Student: The target is a DUF1320 family protein from Magnetococcales, with this sequence: MSYATTEQLLQWFGAAEVCEVAVPDDQVPIVAALLRLALAGQHDDSYSAAEWQAADAALLRIQTALQEAQHLMDSYLASRYPLPLSETVVNASPLPRMCATMALALLHDNRLPKALAQRQQQVLEWLQSLSAGKVELAPLLAQSGRVANGPEFVSGLRLFNHDTLRTFMR

The starting minibinder is: DEELTDDEKALKAMFEANLDEMMEDFEYLLENEDDEEEIEEAMQRLREEFEEAEEFYLEELRELQQ

A model of the two together, with the target as the first chain:
């Protein structure tokens, strides 16, 4: 299971936008109510077969994006934390919302809005800080991979080509 | 902040990062959602989520200070 659920993604970012980006290009457009019914497993004959097919395809893309976001986040966590993390700690951390942000960014692909691109960059910076030991999830979770917490010089050159316009906007 | 141990600072930082994400999600929703009922439901969910996150933080903080 990913750090975030499809239901959380819909709640946090709005089902209308998620429907717009999650439906494959070769499928009919759907409305949020249909996606929620498909998520609940409540397929019936109030929508066309093509609409149900598009909703199911959108759900698969969402679930795949959430899984890929989890795998990316795990690549930052694995050196310092035993995986899987406990659900209690995950749900009290920013990880679910960060996962949902990354998944939504994946669904937008090459049409990523500027506001979402800024959030994606902030998530990536936080994950990099976590892997470097500059931030910790919880005291007990860092037992296997703790790195020195002392100051380290970080070259500006290693940071500049991966950021959007955030650095220039400061 | 002052007189917090390293473990207490980490716990507080995690709680604050979670709050930052809650607010970022809500601000994003406001920019993209026009339905007043959806916005009110999101505000109610945010309040509930904040209360749960704060309760977890305070319980863990108390245990660290014992």

All structures and binding effects here are computed rather than measured.

Which is predicted to bind more tightly, the F56K mutant or the starting design, our baseline?

Tutor: The baseline, by far. Phe56, on the binder's second helix, rests against the target's Thr88 and Ala92. Lysine keeps no steady contact, and the binder shifts. A flexible, charged side chain is probably a poor substitute for a ring on this small nonpolar surface.

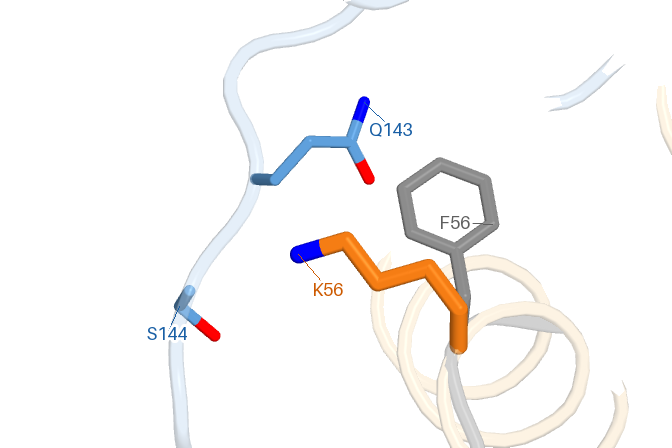
F56K near target Gln143 and Ser144, with the old binder overlaid on the new pose, the old side chain gray, the new one orange and target residues blue. Here and below, any dashes link polar atoms that lie close in one sampled model; a bond that most other predictions lack is treated as absent in the text.

Student: Is N18G predicted to be the better binder?

Tutor: No, much worse. Asn18, on the binder's first helix, lies against the target's Ser93 and Pro94. With glycine, no reliable binding arrangement emerges. Glycine removes the contacting side chain and tends to loosen helices, and either could matter.

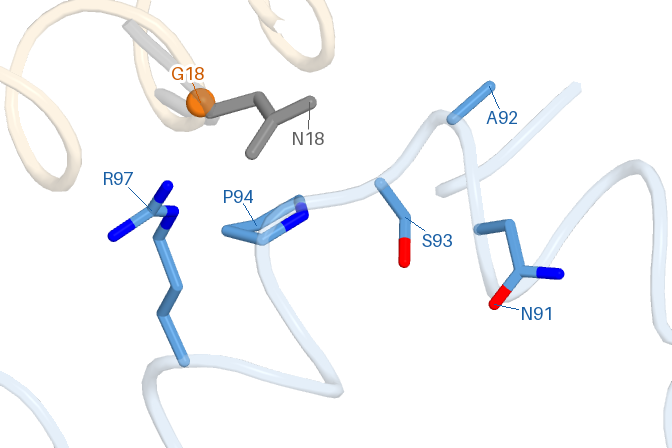
N18G on the baseline pose, beside target Ala92, Ser93 and Pro94.

Student: Would you say A10R+Y28V outperforms the baseline?

Tutor: No, it is predicted to underperform badly. In the first helix, Ala10 only grazes the target's Glu136, while Tyr28 nestles against target Phe13, Leu104, Ala115 and Leu116 and hydrogen-bonds to target Glu17. The mutant cannot be placed with confidence. Losing the tyrosine is a plausible cause, but the arginine may contribute.

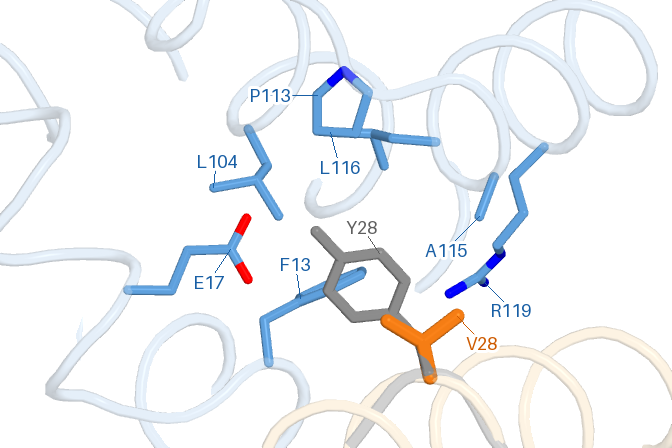
Y28V on the baseline pose, with target Phe13, Glu17, Leu104 and Leu116.

Student: How does M22L change affinity?

Tutor: It is predicted to lower it sharply. The binder's Met22 leans on the target's Arg97, and the leucine mutant has no dependable pose. Leucine's branched shape might fit less well than flexible methionine, though that lone contact hardly explains so large a loss.

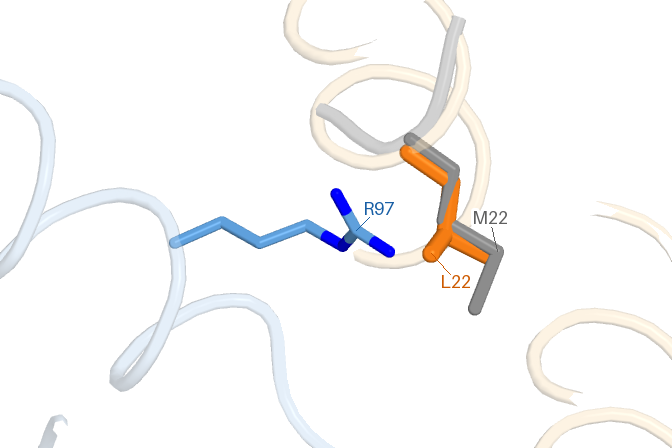
M22L on the baseline pose, beside target Arg97.

Student: Characterise the effect of D7M+R45T.

Tutor: Strongly unfavourable, by prediction. The binder's Asp7, early in the first helix, touches target Pro139, and its Arg45, in the second, touches target Gln11. Both charges disappear and the placement becomes uncertain. The damage cannot be assigned to either mutation alone.

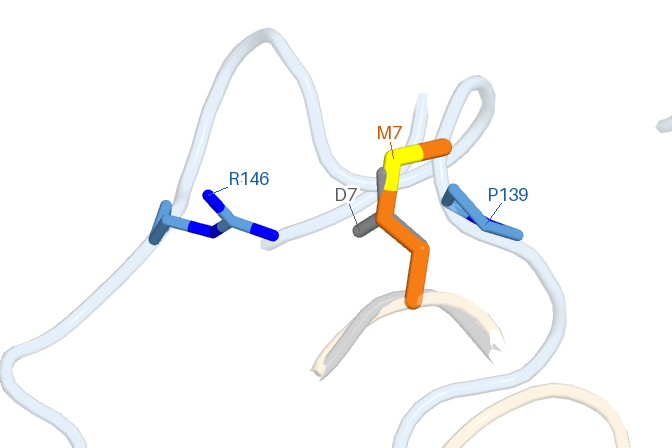
D7M on the baseline pose, with target Pro139 and Arg146.

Student: Compare M14S+A17M with the baseline: which should bind more tightly?

Tutor: The baseline is plainly favoured. Its Met14 sits against target Ser93 and Leu137, whereas serine only brushes that area. Binder Met17 keeps alanine's contact with target Pro94 and adds Met98, Trp126 and Phe153. The binder moves, its Ala10 gaining contacts while its Glu21, Glu24 and Tyr28 each lose one. The added packing apparently fails to offset the losses.

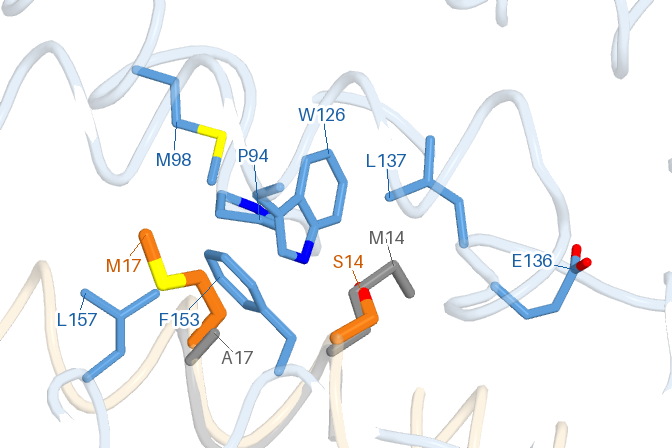
M14S+A17M with the old binder overlaid, near target Pro94, Trp126, Leu137 and Phe153.

Student: Is L29Q expected to bind better?

Tutor: No, far worse, with no trustworthy pose. The binder's Leu29 merely skims target Trp12, Phe13 and Gly14, so direct contacts explain little. Perhaps leucine helps hold the binder's helices together, a job polar glutamine would do poorly.

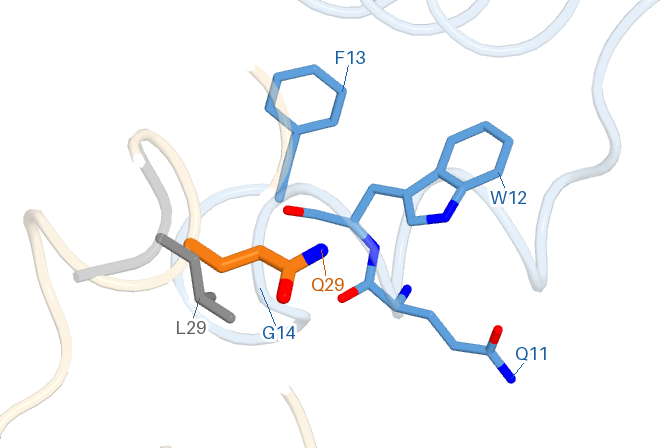
L29Q on the baseline pose, with target Trp12, Phe13 and Gly14.

Student: Is it fair to say F56M beats the baseline?

Tutor: No, it is predicted to underperform, though less severely than lysine. Methionine retains the contact with target Ala92 but loses Thr88, and the binder shifts. Nonpolar character seems to help here, with the broad ring covering the surface best.

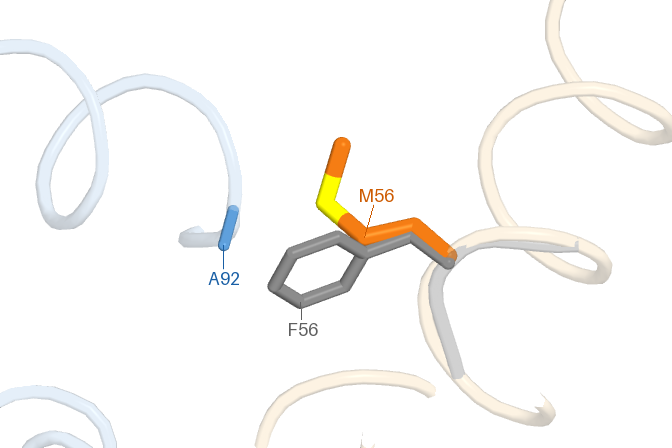
F56M with the old binder overlaid, beside target Ala92.

Student: What does Y28S do to affinity?

Tutor: It probably lowers it greatly, and the model finds no convincing complex. Serine is too short to replace the ring's packing around target Phe13 and Leu116, or its hydroxyl's reach to target Glu17. This single mutation shows that the prediction depends on the binder's Tyr28.

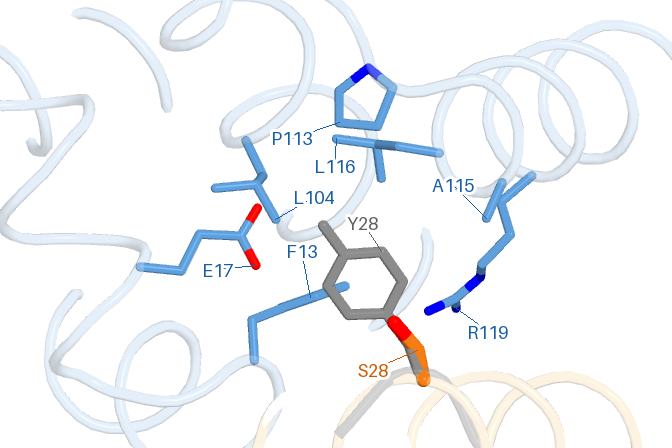
Y28S on the baseline pose, with target Phe13, Glu17, Leu104 and Leu116.

Student: How would you describe the effect of E21T?

Tutor: Neutral, with predicted binding about the same, so the baseline stays. The binder's Glu21 packs against target Arg97 and Met98 and forms a salt bridge with Arg119. Threonine keeps the packing without the bridge. In the shifted pose, binder Lys12, Asp25 and Phe56 gain contacts, which may compensate.

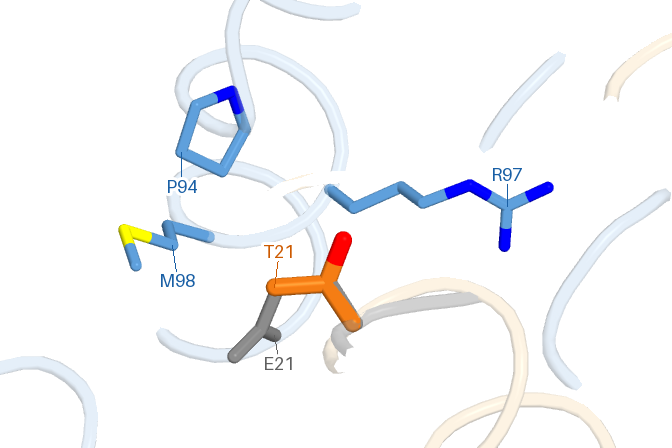
E21T with the old binder overlaid, near target Pro94, Arg97 and Met98.

Student: Between M14S+F56I and the baseline, which is the tighter predicted binder?

Tutor: The baseline, by a wide margin. The mutations remove the methionine lying on target Ser93 and Leu137 and the ring lying on Thr88 and Ala92, and no credible pose remains. Weakening both patches may be too much, though their shares cannot be separated.

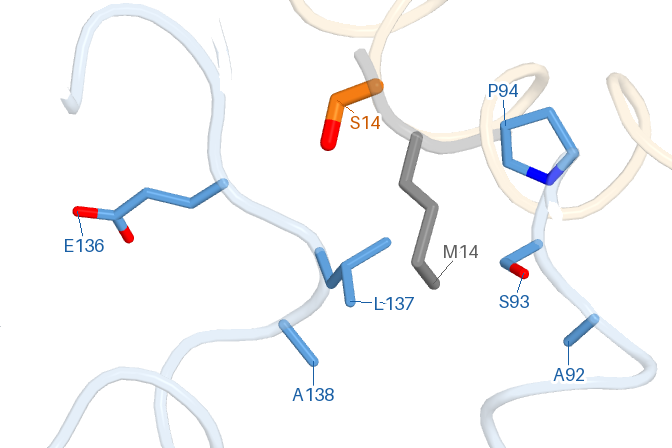
M14S on the baseline pose, with target Ser93, Pro94 and Leu137.

Student: Is N32K predicted to improve binding?

Tutor: Yes, and it becomes the baseline. Near the end of the binder's first helix, asparagine and lysine alike make only glancing contact with target Glu17, although the pose shifts. A positive charge near that glutamate could help this very acidic binder, but the contacts do not establish why it gains.

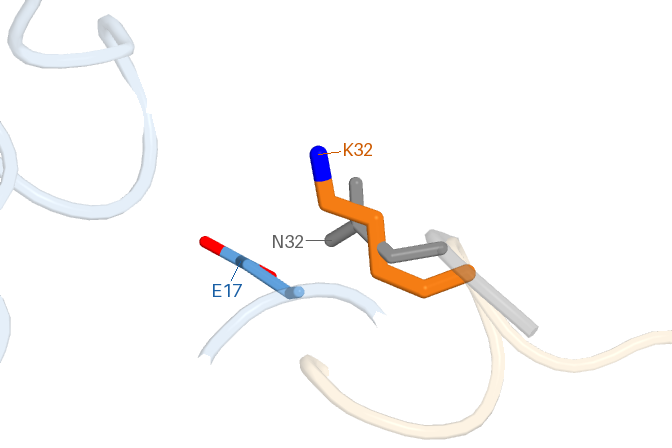
N32K beside target Glu17.

Student: Does A17V+E24L outperform this baseline?

Tutor: It is predicted to, and both mutations carry forward. Binder Val17 keeps target Pro94 and adds Phe153. Binder Leu24 keeps glutamate's packing against target Arg119 and adds Leu159. The pose adjusts, and binder Asp25 loses its packing against target Arg97. Extra hydrophobic contact probably helps, but neither mutation can be credited alone.

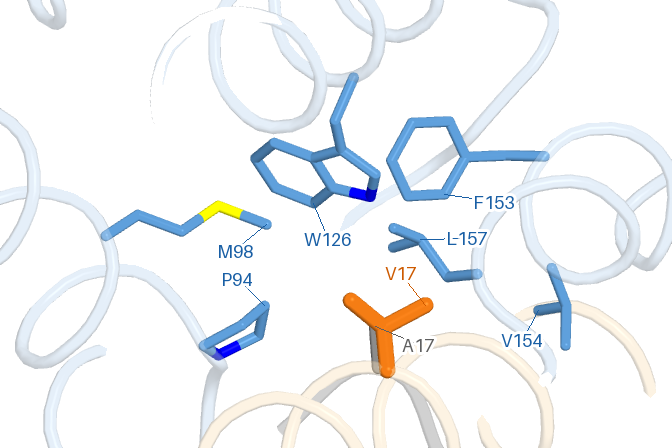
A17V with the old binder overlaid, near target Pro94, Trp126 and Phe153.

Student: How does N18S+E51W affect affinity?

Tutor: It probably lowers it a great deal. Where binder Asn18 fits against target Ser93 and Pro94, serine scarcely reaches them. Position 51, in the second helix, has no lasting target contact with either side chain, and binder Ala10 gains one with target Glu136. Given the glycine result, I suspect the loss of asparagine, though tryptophan could act indirectly.

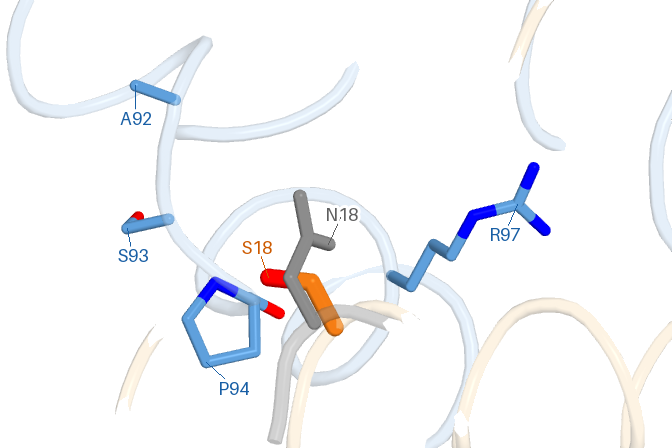
N18S with target Ala92, Ser93, Pro94 and Arg97.

Student: Characterise the effect of E60L.

Tutor: Favourable in the prediction, making it the new baseline. Late in the binder's second helix, Glu60 hardly meets target Leu140, whereas leucine settles onto Thr88 and Val89, plausibly extending the nonpolar patch beside binder Phe56. As the pose shifts, binder Asn18 hydrogen-bonds to the backbone of target Ser93. Binder Lys32 bonds to the backbone of target Phe13 and forms a salt bridge with target Glu17, while binder Asp25 and Tyr28 give up some packing.

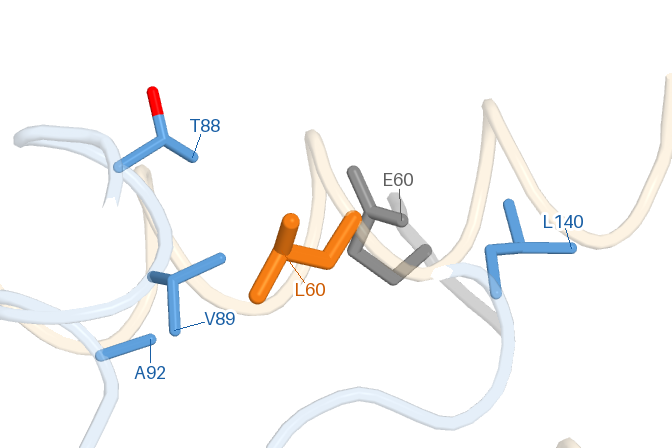
E60L with target Thr88, Val89, Ala92 and Leu140.

Student: Which is expected to bind more tightly, D25R or the baseline?

Tutor: The baseline, by far. The binder's Asp25 touches target Trp12 and forms salt bridges with both Arg97 and Arg119. Arginine would put a bulky positive group between two positive partners, which likely explains why no reliable pose is found.

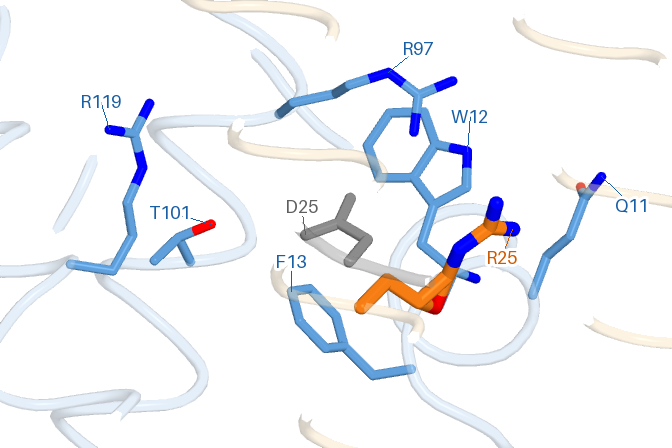
D25R with target Trp12, Arg97 and Arg119.

Student: Is D6Y predicted to be the better binder?

Tutor: No, it is comparable and is not kept. Near the start of the first helix, Asp6 only brushes target Arg146, while tyrosine lies along Arg146, Gly150 and Pro151. Binder Lys9 also gains a salt bridge with target Glu152, and binder Ala10 and Glu16 add packing. More contact with this loop brings no evident benefit.

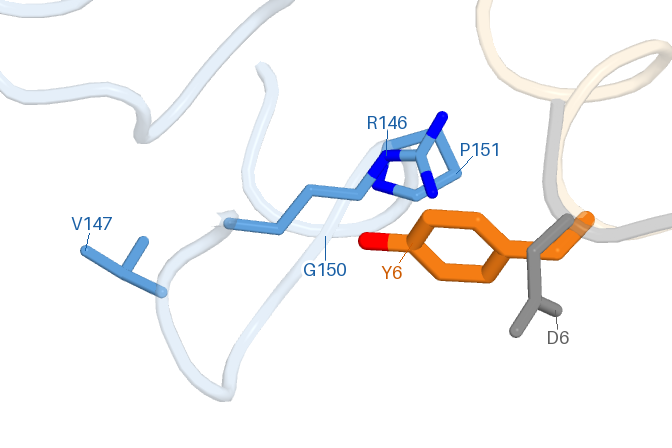
D6Y with target Arg146, Gly150 and Pro151.

Student: Would you say R47F outperforms the baseline?

Tutor: No, predicted performance is on par, so Arg47 stays in the binder's second helix. It packs against target Met169 and hydrogen-bonds to its backbone. Phenylalanine keeps only the packing, while binder Glu16 and Tyr57 pick up contacts. That bond, near the target's chain end, seems dispensable.

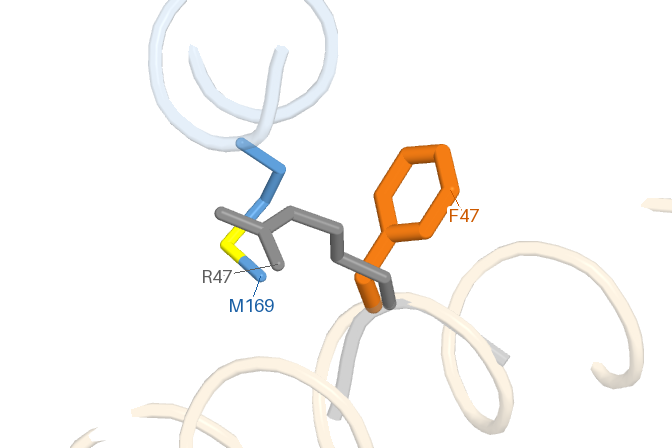
R47F beside target Met169.

Student: How does K32N+R47E change affinity?

Tutor: It probably leaves it about unchanged, and the baseline stands. Binder Asn32 loses lysine's bonds to target Phe13 and Glu17, and binder Glu47 keeps only the packing on target Met169. Meanwhile, binder Asp25 and Tyr28 regain contact with target Phe13 and Leu104, respectively. That may compensate, so Lys32 does not look essential in this setting.

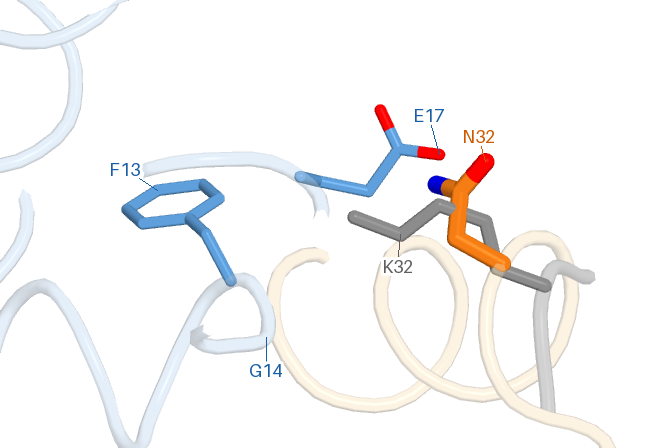
K32N with target Phe13, Gly14 and Glu17.

Student: Which design is best overall?

Tutor: The one carrying A17V+E24L+N32K+E60L, which has a confidently modelled interface and is predicted to bind far better than the start: DEELTDDEKALKAMFEVNLDEMMLDFEYLLEKEDDEEEIEEAMQRLREEFEEAEEFYLELLRELQQ

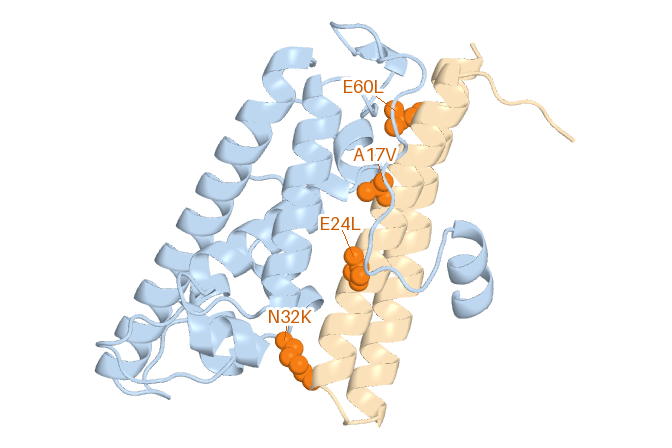
The final complex, with the target pale blue, the binder pale orange and side chains that differ from the start as orange spheres.

Student: So what does this target want from a binder?

Tutor: The predictions favour a first helix with an acidic residue at 25 facing target Arg97 and Arg119, a tyrosine at 28 reaching target Phe13 and Glu17, and an asparagine at 18 bonding to the target backbone at Ala92 and Ser93. They also favour keeping binder Met22 and Leu29, and probably Met14, although it is never changed alone.

Nonpolar additions are favoured where they meet nonpolar target surface: the binder's Val17 and Leu24 as a pair, and its Leu60 alongside Phe56, covering target Thr88, Val89 and Ala92. Lysine at binder position 32 is helpful at first but appears replaceable later, and positions 6, 21 and 47 tolerate the changes tried.

The predictions argue against a positive charge at binder position 25, small side chains at 18 or 28, a polar one at 29, and giving up the ring at 56.